# Substitutions in a minibinder against a 4Fe-4S ferredoxin-type protein

The target was a 4Fe-4S ferredoxin-type domain-containing protein from the TACK group.

Target sequence: MVRVLLKFSKDITSEPITAQVIMEQEALINILTARIDQQGGEMLIEIPSAHAEKVIEAFRKRGVIVEPHKPVVVDKENCINCGACFSLCPVNAIKFNEDFSVAFNDEKCLGSACRLCVDACPVRAIKVNE

Starting binder, the first reference: SREEYRRRYPAYVRRAMRRLLRLPSDEDSEKAIERLARYIARVLKILVPDLPASEEEIYRKILKKLRRFYRRHN

Here is the predicted structure of the unmutated complex.
């Protein structure tokens, strides 16, 4: 299963884009969260890995912005590169970039089921993405 | 040991940061910033020995980050 965040602009919310993609690709998708109205919105979905590439492209062709789901977000402005989050991560989802910034392996990260890095950060630069 | 550093390090940095933010902007706060940056650089080389940077390079990067953060929050 692959999780992606779909962003819908106001210009495309009047069309049944999700249904069109499901029917076109013959793919089952699971909607995890949705916040969409006439001004646009966002939807978090799960897609079978076998269909993921085609489904993502079908959404993009219809004007939907598709981003990989990131279970945590780091505020790089506040981050001091201390690595406290790395030292505590129970699944070793954190690595250092060449500039000593931290990077999360989104597939390993437990997301909202864990919050150790959020609490460990001395500058509160880490947020869990719901 | 390396494992002991992993366990104690986050709490130490958090407490040191809390103490630092209570200091007025003067020589005492600058010395505290330098000490914390040096400690972080040393521990990072212990925890991640394969980092492609020297302890001194890490220290200088951390020092700049800590100074910027201190100014924004004090």
């Amino acid at each position: 299963m692959v999780r992606v965040l779909l962003k819908f602009s106001k210009d495309i919310t009047s069309e049944p884009i999700t249904a069109q993609v499901i029917m076109e690709q013959e793919a089952l998708i699971n909607i995890l969260t949705a916040r969409i109205d006439q001004q646009g919105g966002e939807m978090l979905i799960e897609i079978p890995s076998a269909h993921a590439e085609k489904v993502i492209e079908a959404f993009r062709k219809r004007g939907v912005i598709v981003e990989p789901h990131k279970p945590v977000v780091v505020d790089k402005e506040n981050c001091i590169n201390c690595g406290a989050c790395f030292s505590l991560c129970p699944v070793n989802a954190i690595k250092f970039n060449e500039d000593f910034s931290v990077a999360f392996n989104d597939e390993k990260c437990l997301g909202s089921a864990c919050r150790l890095c959020v609490d460990a950060c001395p500058v509160r630069a880490i947020k869990v993405n719901e | 040991s390396r494992e002991e550093y992993r366990r104690r390090y986050p709490a130490y940095v958090r407490r040191a940061m809390r103490r630092l933010l209570r200091l007025p902007s003067d020589e005492d706060s600058e010395k505290a910033i330098e000490r914390l940056a040096r400690y972080i650089a040393r521990v990072l080389k212990i925890l991640v020995p394969d980092l492609p940077a020297s302890e001194e390079e890490i220290y200088r990067k951390i020092l700049k980050k800590l100074r910027r953060f201190y100014r924004r929050h004090n």

Every structure and effect reported here came from computation rather than measurement.

1. A53M+L66K changed a binder loop alanine that touched target F100 and a helix 3 leucine that touched target I80. The complex was predicted to be far looser than with the reference. The variant could not be placed reliably, so its contacts were unknown. A charge beside the nonpolar target I80 may have been costly, but methionine could also have contributed.

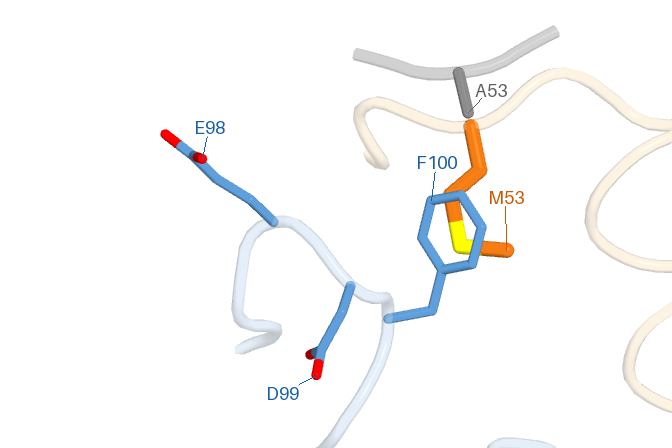
A53M overlaid on the starting pose, with the old side chain gray, the new one orange and target E98, D99 and F100 blue. Each close-up shows one of several predicted models, with close polar atoms joined by dashes; the text goes by what most predictions agree on, which may be fewer bonds.

2. Y9T+K65V replaced a helix 1 tyrosine, which lay against target C82 and A84 and hydrogen-bonded to the C82 backbone, and a helix 3 lysine touching target I80. Put simply, the binder was expected to stick far less tightly. No dependable bound arrangement emerged. Both replacements were shorter and beta-branched, possibly sacrificing reach and helix stability.

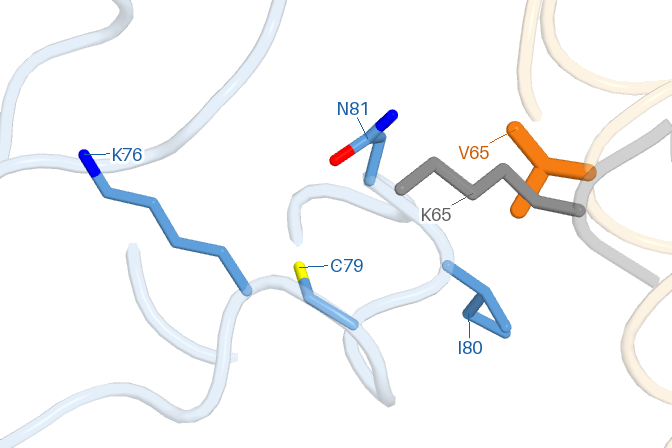
K65V beside target K76, C79, I80 and N81.

3. R6F+L66Y altered a helix 1 arginine, which touched target S87 and hydrogen-bonded to the target F86 backbone, and the leucine on target I80. The change hurt predicted binding. F6 kept only the S87 contact, while Y66 touched I80 and hydrogen-bonded to its backbone. Binder M17, L44 and K65 each lost packing, which may have outweighed the new hydrogen bonds.

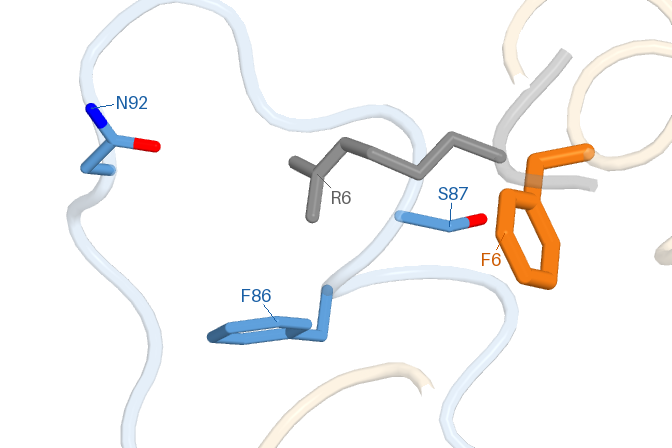
R6F beside target F86, S87 and N92.

4. R14E+I62A changed a helix 1 arginine grazing target D119, A120 and P122, and a helix 3 isoleucine resting on target N81. The modelled complex was looser than with the reference. E14 only brushed P122, A62 had no lasting contact, and binder L44 left target F96. Lost packing or repulsion from target D119 could have been responsible.

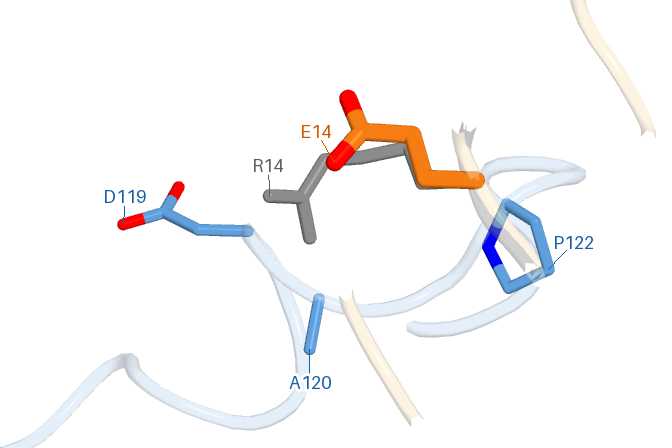
R14E beside target D119, A120 and P122.

5. L66W alone replaced the leucine on target I80. It was predicted to make the binder stick far less tightly. W66 reached both target I80 and V123, but binder I62 left target N81 and binder R72 lost its salt bridge to target E77. The large ring probably disturbed the seating of helix 3.

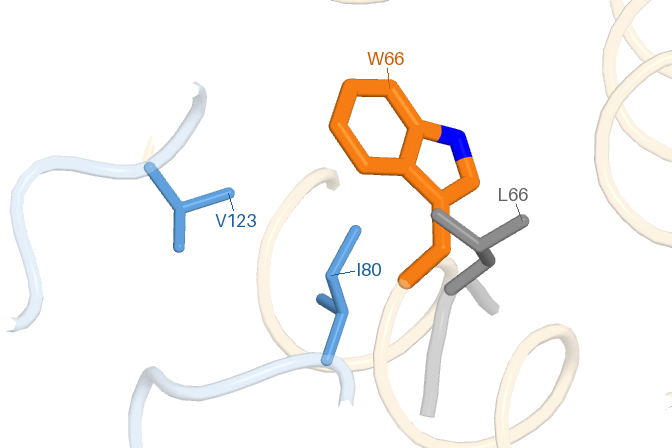
L66W beside target I80 and V123.

6. R6Q+K61H exchanged the arginine at target F86 and S87, and a helix 3 lysine that touched target F100 and hydrogen-bonded to the target D99 backbone. The change was about neutral for computed binding. Both positions kept their packing but lost their hydrogen bonds. Those bonds may have mattered little, or fresh contacts from binder R14 and F69 compensated.

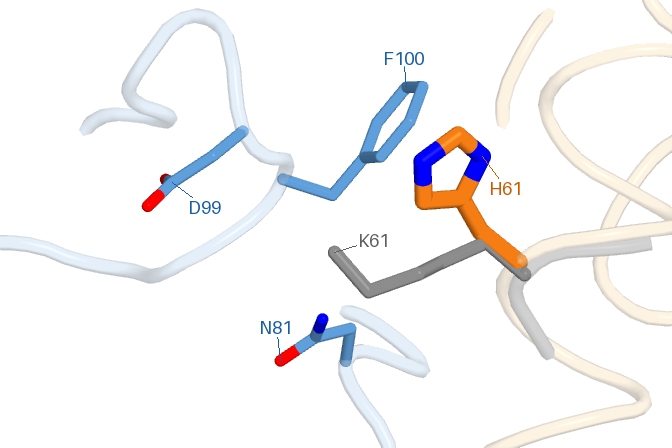
K61H beside target N81, D99 and F100.

7. A53L enlarged the loop alanine touching target F100. The complex was predicted to be tighter, and this variant became the reference. L53 stayed on F100, and binder L44 and I62 joined it there. Leucine probably helped complete a hydrophobic pocket around the target's aromatic ring.

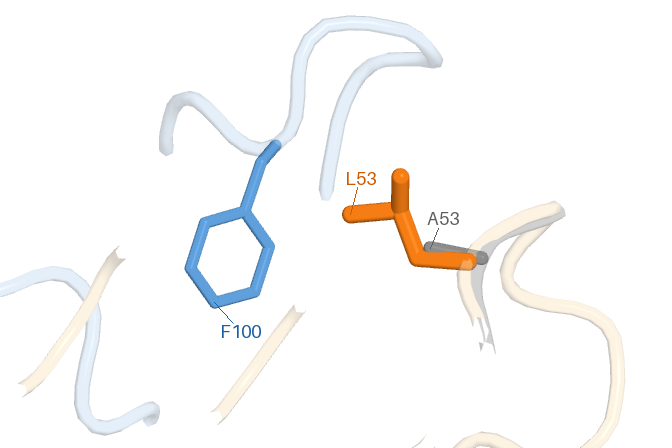
A53L beside target F100.

8. K61R+L66F, made with A53L in place, changed the helix 3 residues lying on target F100 and I80, respectively. In short, the binder was expected to hold less tightly. R61 hydrogen-bonded to the target D99 backbone, but F66 only skimmed I80, and binder I62 left target N81. A poorly fitting ring at position 66 would agree with steps 3 and 5, though the two substitutions were not separated.

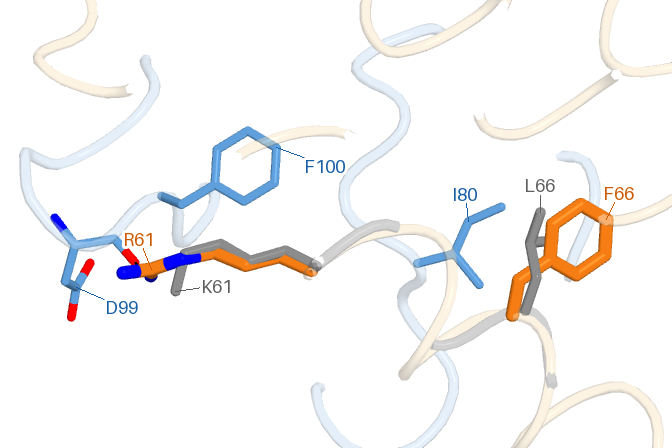
K61R+L66F beside target I80, D99 and F100.

9. V13F replaced a helix 1 valine that sat against target P122. The substitution hurt predicted binding severely. F13 touched target C82 as well as P122, yet binder L51 came off target F96 and binder L66 came off target I80. The ring may have acted as a wedge, adding local contact while shifting the rest of the interface.

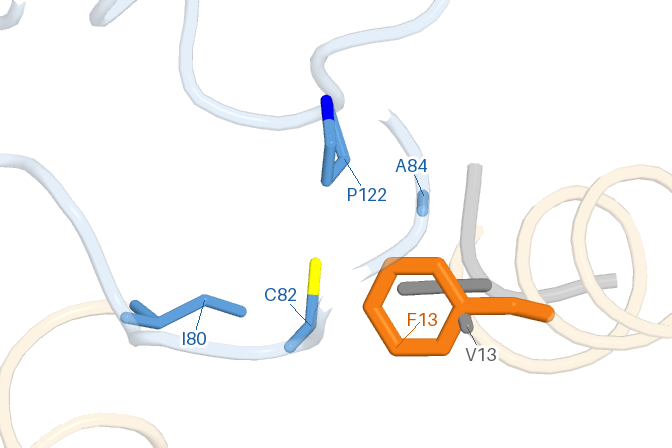
V13F beside target I80, C82, A84 and P122.

10. P10A+R14L changed a helix 1 proline on target A84 and L88, and the arginine grazing target D119, A120 and P122. The modelled complex was tighter, so both substitutions joined A53L in the reference. A10 kept the proline's contacts and L14 settled on P122. Binder R7 gained target L88 and binder V13 gained target C82, while binder Y9 lost its packing but kept its hydrogen bond. Alanine may have regularized the helix and leucine may have suited the nonpolar P122 ring, but neither was tested alone.

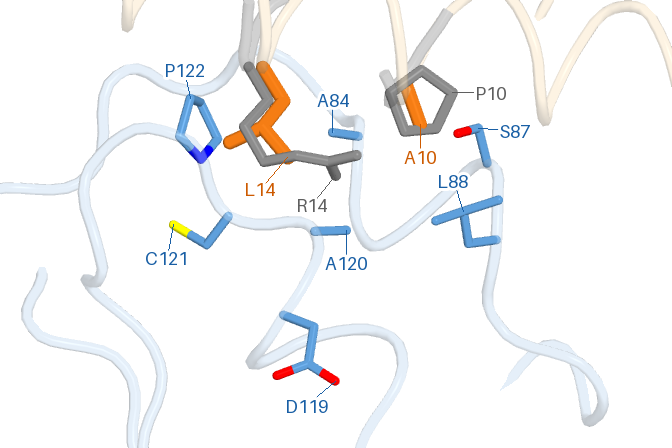
P10A+R14L beside target A84, S87, L88 and D119 through P122.

11. R6N+L66V shortened the arginine, now touching target S87 and bonded to it through its own backbone, and the leucine on target I80. The binder was predicted to stick much as before, and the reference was kept. N6 touched S87 and hydrogen-bonded to its backbone, while V66 still reached I80. A smaller aliphatic side chain apparently sufficed at position 66.

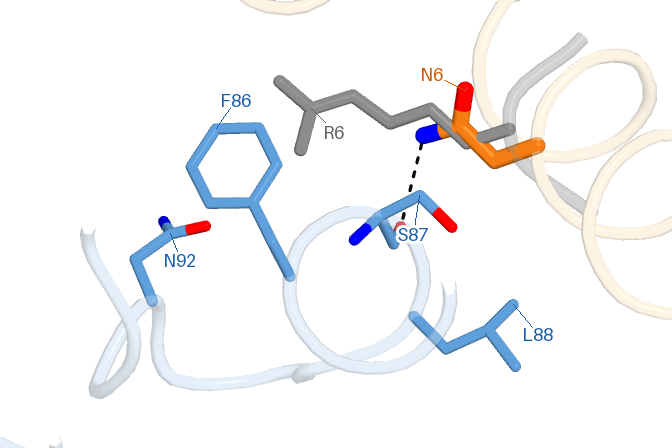
R6N beside target F86, S87, L88 and N92.

12. K65R+F69Y altered the helix 3 lysine on target I80 and N81, and the phenylalanine a turn later on target V123. The change was roughly neutral for predicted binding and was not carried forward. R65 traded its N81 contact for hydrogen bonds to the backbone of target K76 and C79, and Y69 stayed on V123. The new bonds perhaps did little more than replace bonds to water.

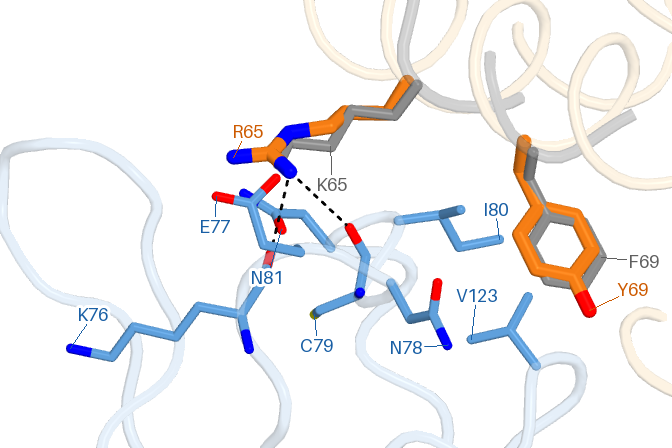
K65R+F69Y beside target K76 through N81 and V123.

13. L47I+L66I exchanged a helix 2 leucine in faint contact with target F86 and S87, and the leucine on target I80. The computed complex was about as tight as with the reference, which stayed in place. I47 rested on F86 and I66 kept I80, while binder R6 lost its hydrogen bond to target S87. Side chains of such similar size and chemistry probably served equally well.

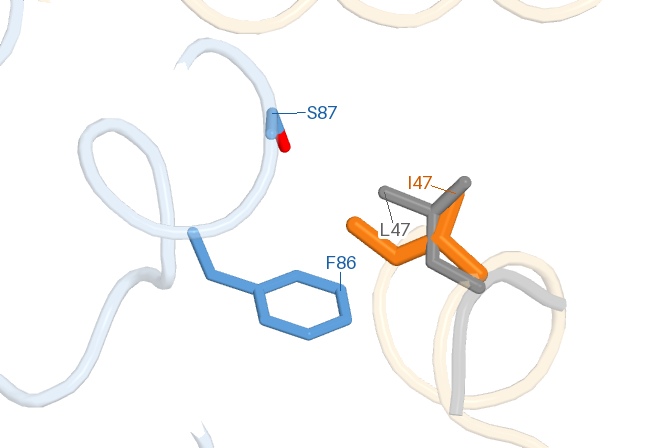
L47I beside target F86 and S87.

14. L14I+L44V changed the leucine on target P122 and a helix 2 leucine spanning target C82, F96 and F100. Put plainly, the binder was expected to stick less tightly. I14 added target A120, but V44 no longer reached F96, and binder R6, R7 and A10 lost contacts. Valine may have been too short, or beta-branching at either position may have strained the helices.

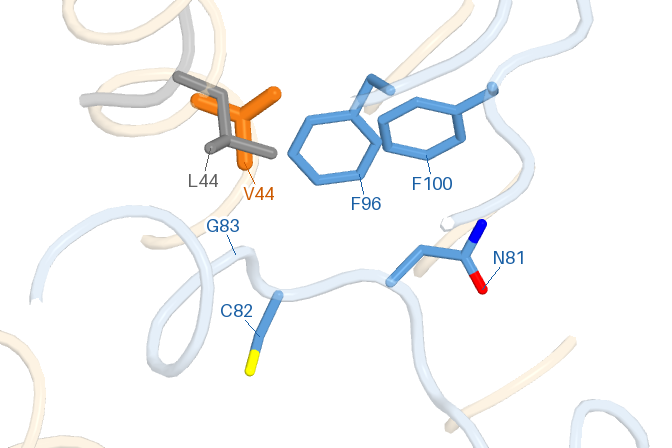
L44V beside target N81, C82, G83, F96 and F100.

15. V13E replaced the valine touching target C82 and P122. The substitution greatly weakened predicted binding. E13 kept C82 but lost P122, with no contact changes elsewhere. The likely cost was shielding a carboxylate from water against a largely nonpolar patch.

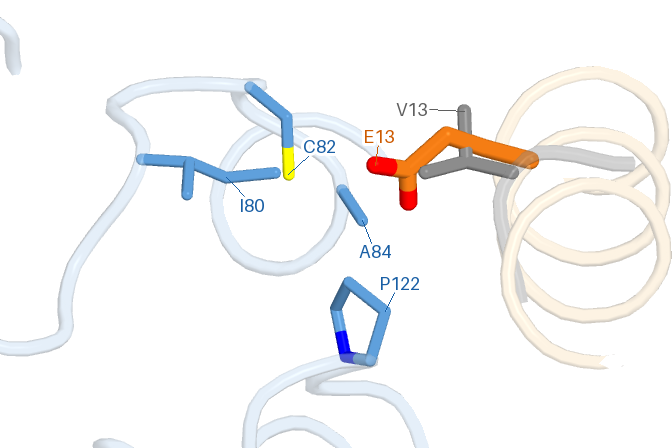
V13E beside target I80, C82, A84 and P122.

16. M17F+I62A changed a helix 1 methionine on target P122 and the isoleucine on target N81 and F100. The complex was predicted to be looser than with the reference. F17 spread over target I80, P122 and V123, but A62 made no stable contact and binder V13 left P122. As in step 4, removing the isoleucine may have left a gap, although I62A was never tried alone.

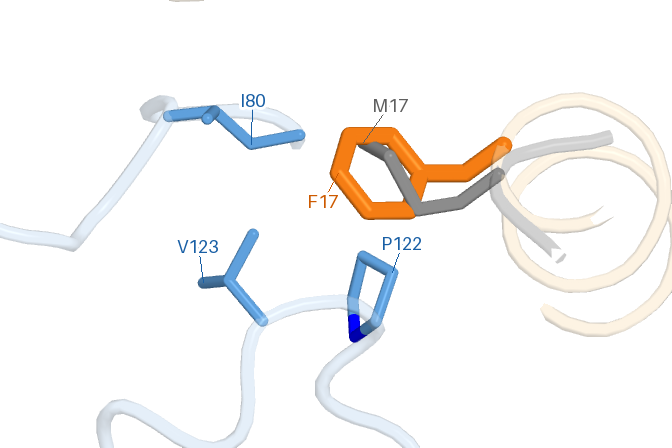
M17F beside target I80, P122 and V123.

The best design overall was the step 10 reference, P10A+R14L+A53L. It was predicted to bind more tightly than the starting binder, with moderate confidence in the modelled interface.

Final sequence: SREEYRRRYAAYVLRAMRRLLRLPSDEDSEKAIERLARYIARVLKILVPDLPLSEEEIYRKILKKLRRFYRRHN

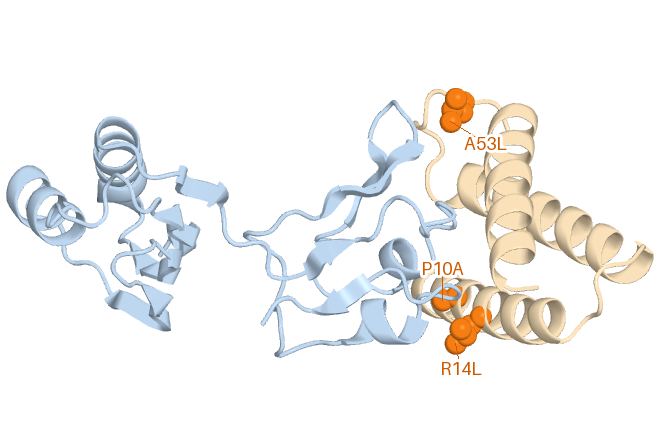
The final complex, with the target pale blue, the binder pale orange and the side chains of P10A+R14L+A53L as orange spheres.

The predictions favored moderately sized aliphatic side chains against this target's nonpolar patches. Target F100 was enclosed by binder L44, L51, L53, I58, K61 and I62, and leucine at 53 was the only gain traced to a single substitution. Target P122 was covered by binder V13, L14 and M17, with a compact, uncharged residue preferred at 13. Alanine at binder position 10, facing target A84 and L88, was favored together with leucine at 14. Target I80 accepted leucine, isoleucine or valine at binder position 66. Binder positions 6, 61 and 65 tolerated some polar replacements, but extra hydrogen bonds brought no evident gain.

The predictions disfavored phenylalanine or glutamate at binder position 13 and tryptophan at 66. Variants with other rings or lysine at 66, with shortened L44 or I62, or with Y9T+K65V also fared worse, although that evidence came from paired substitutions. Larger rings often gained contacts nearby while others were lost, so the favored side chains were those that fitted their site without unseating their neighbors.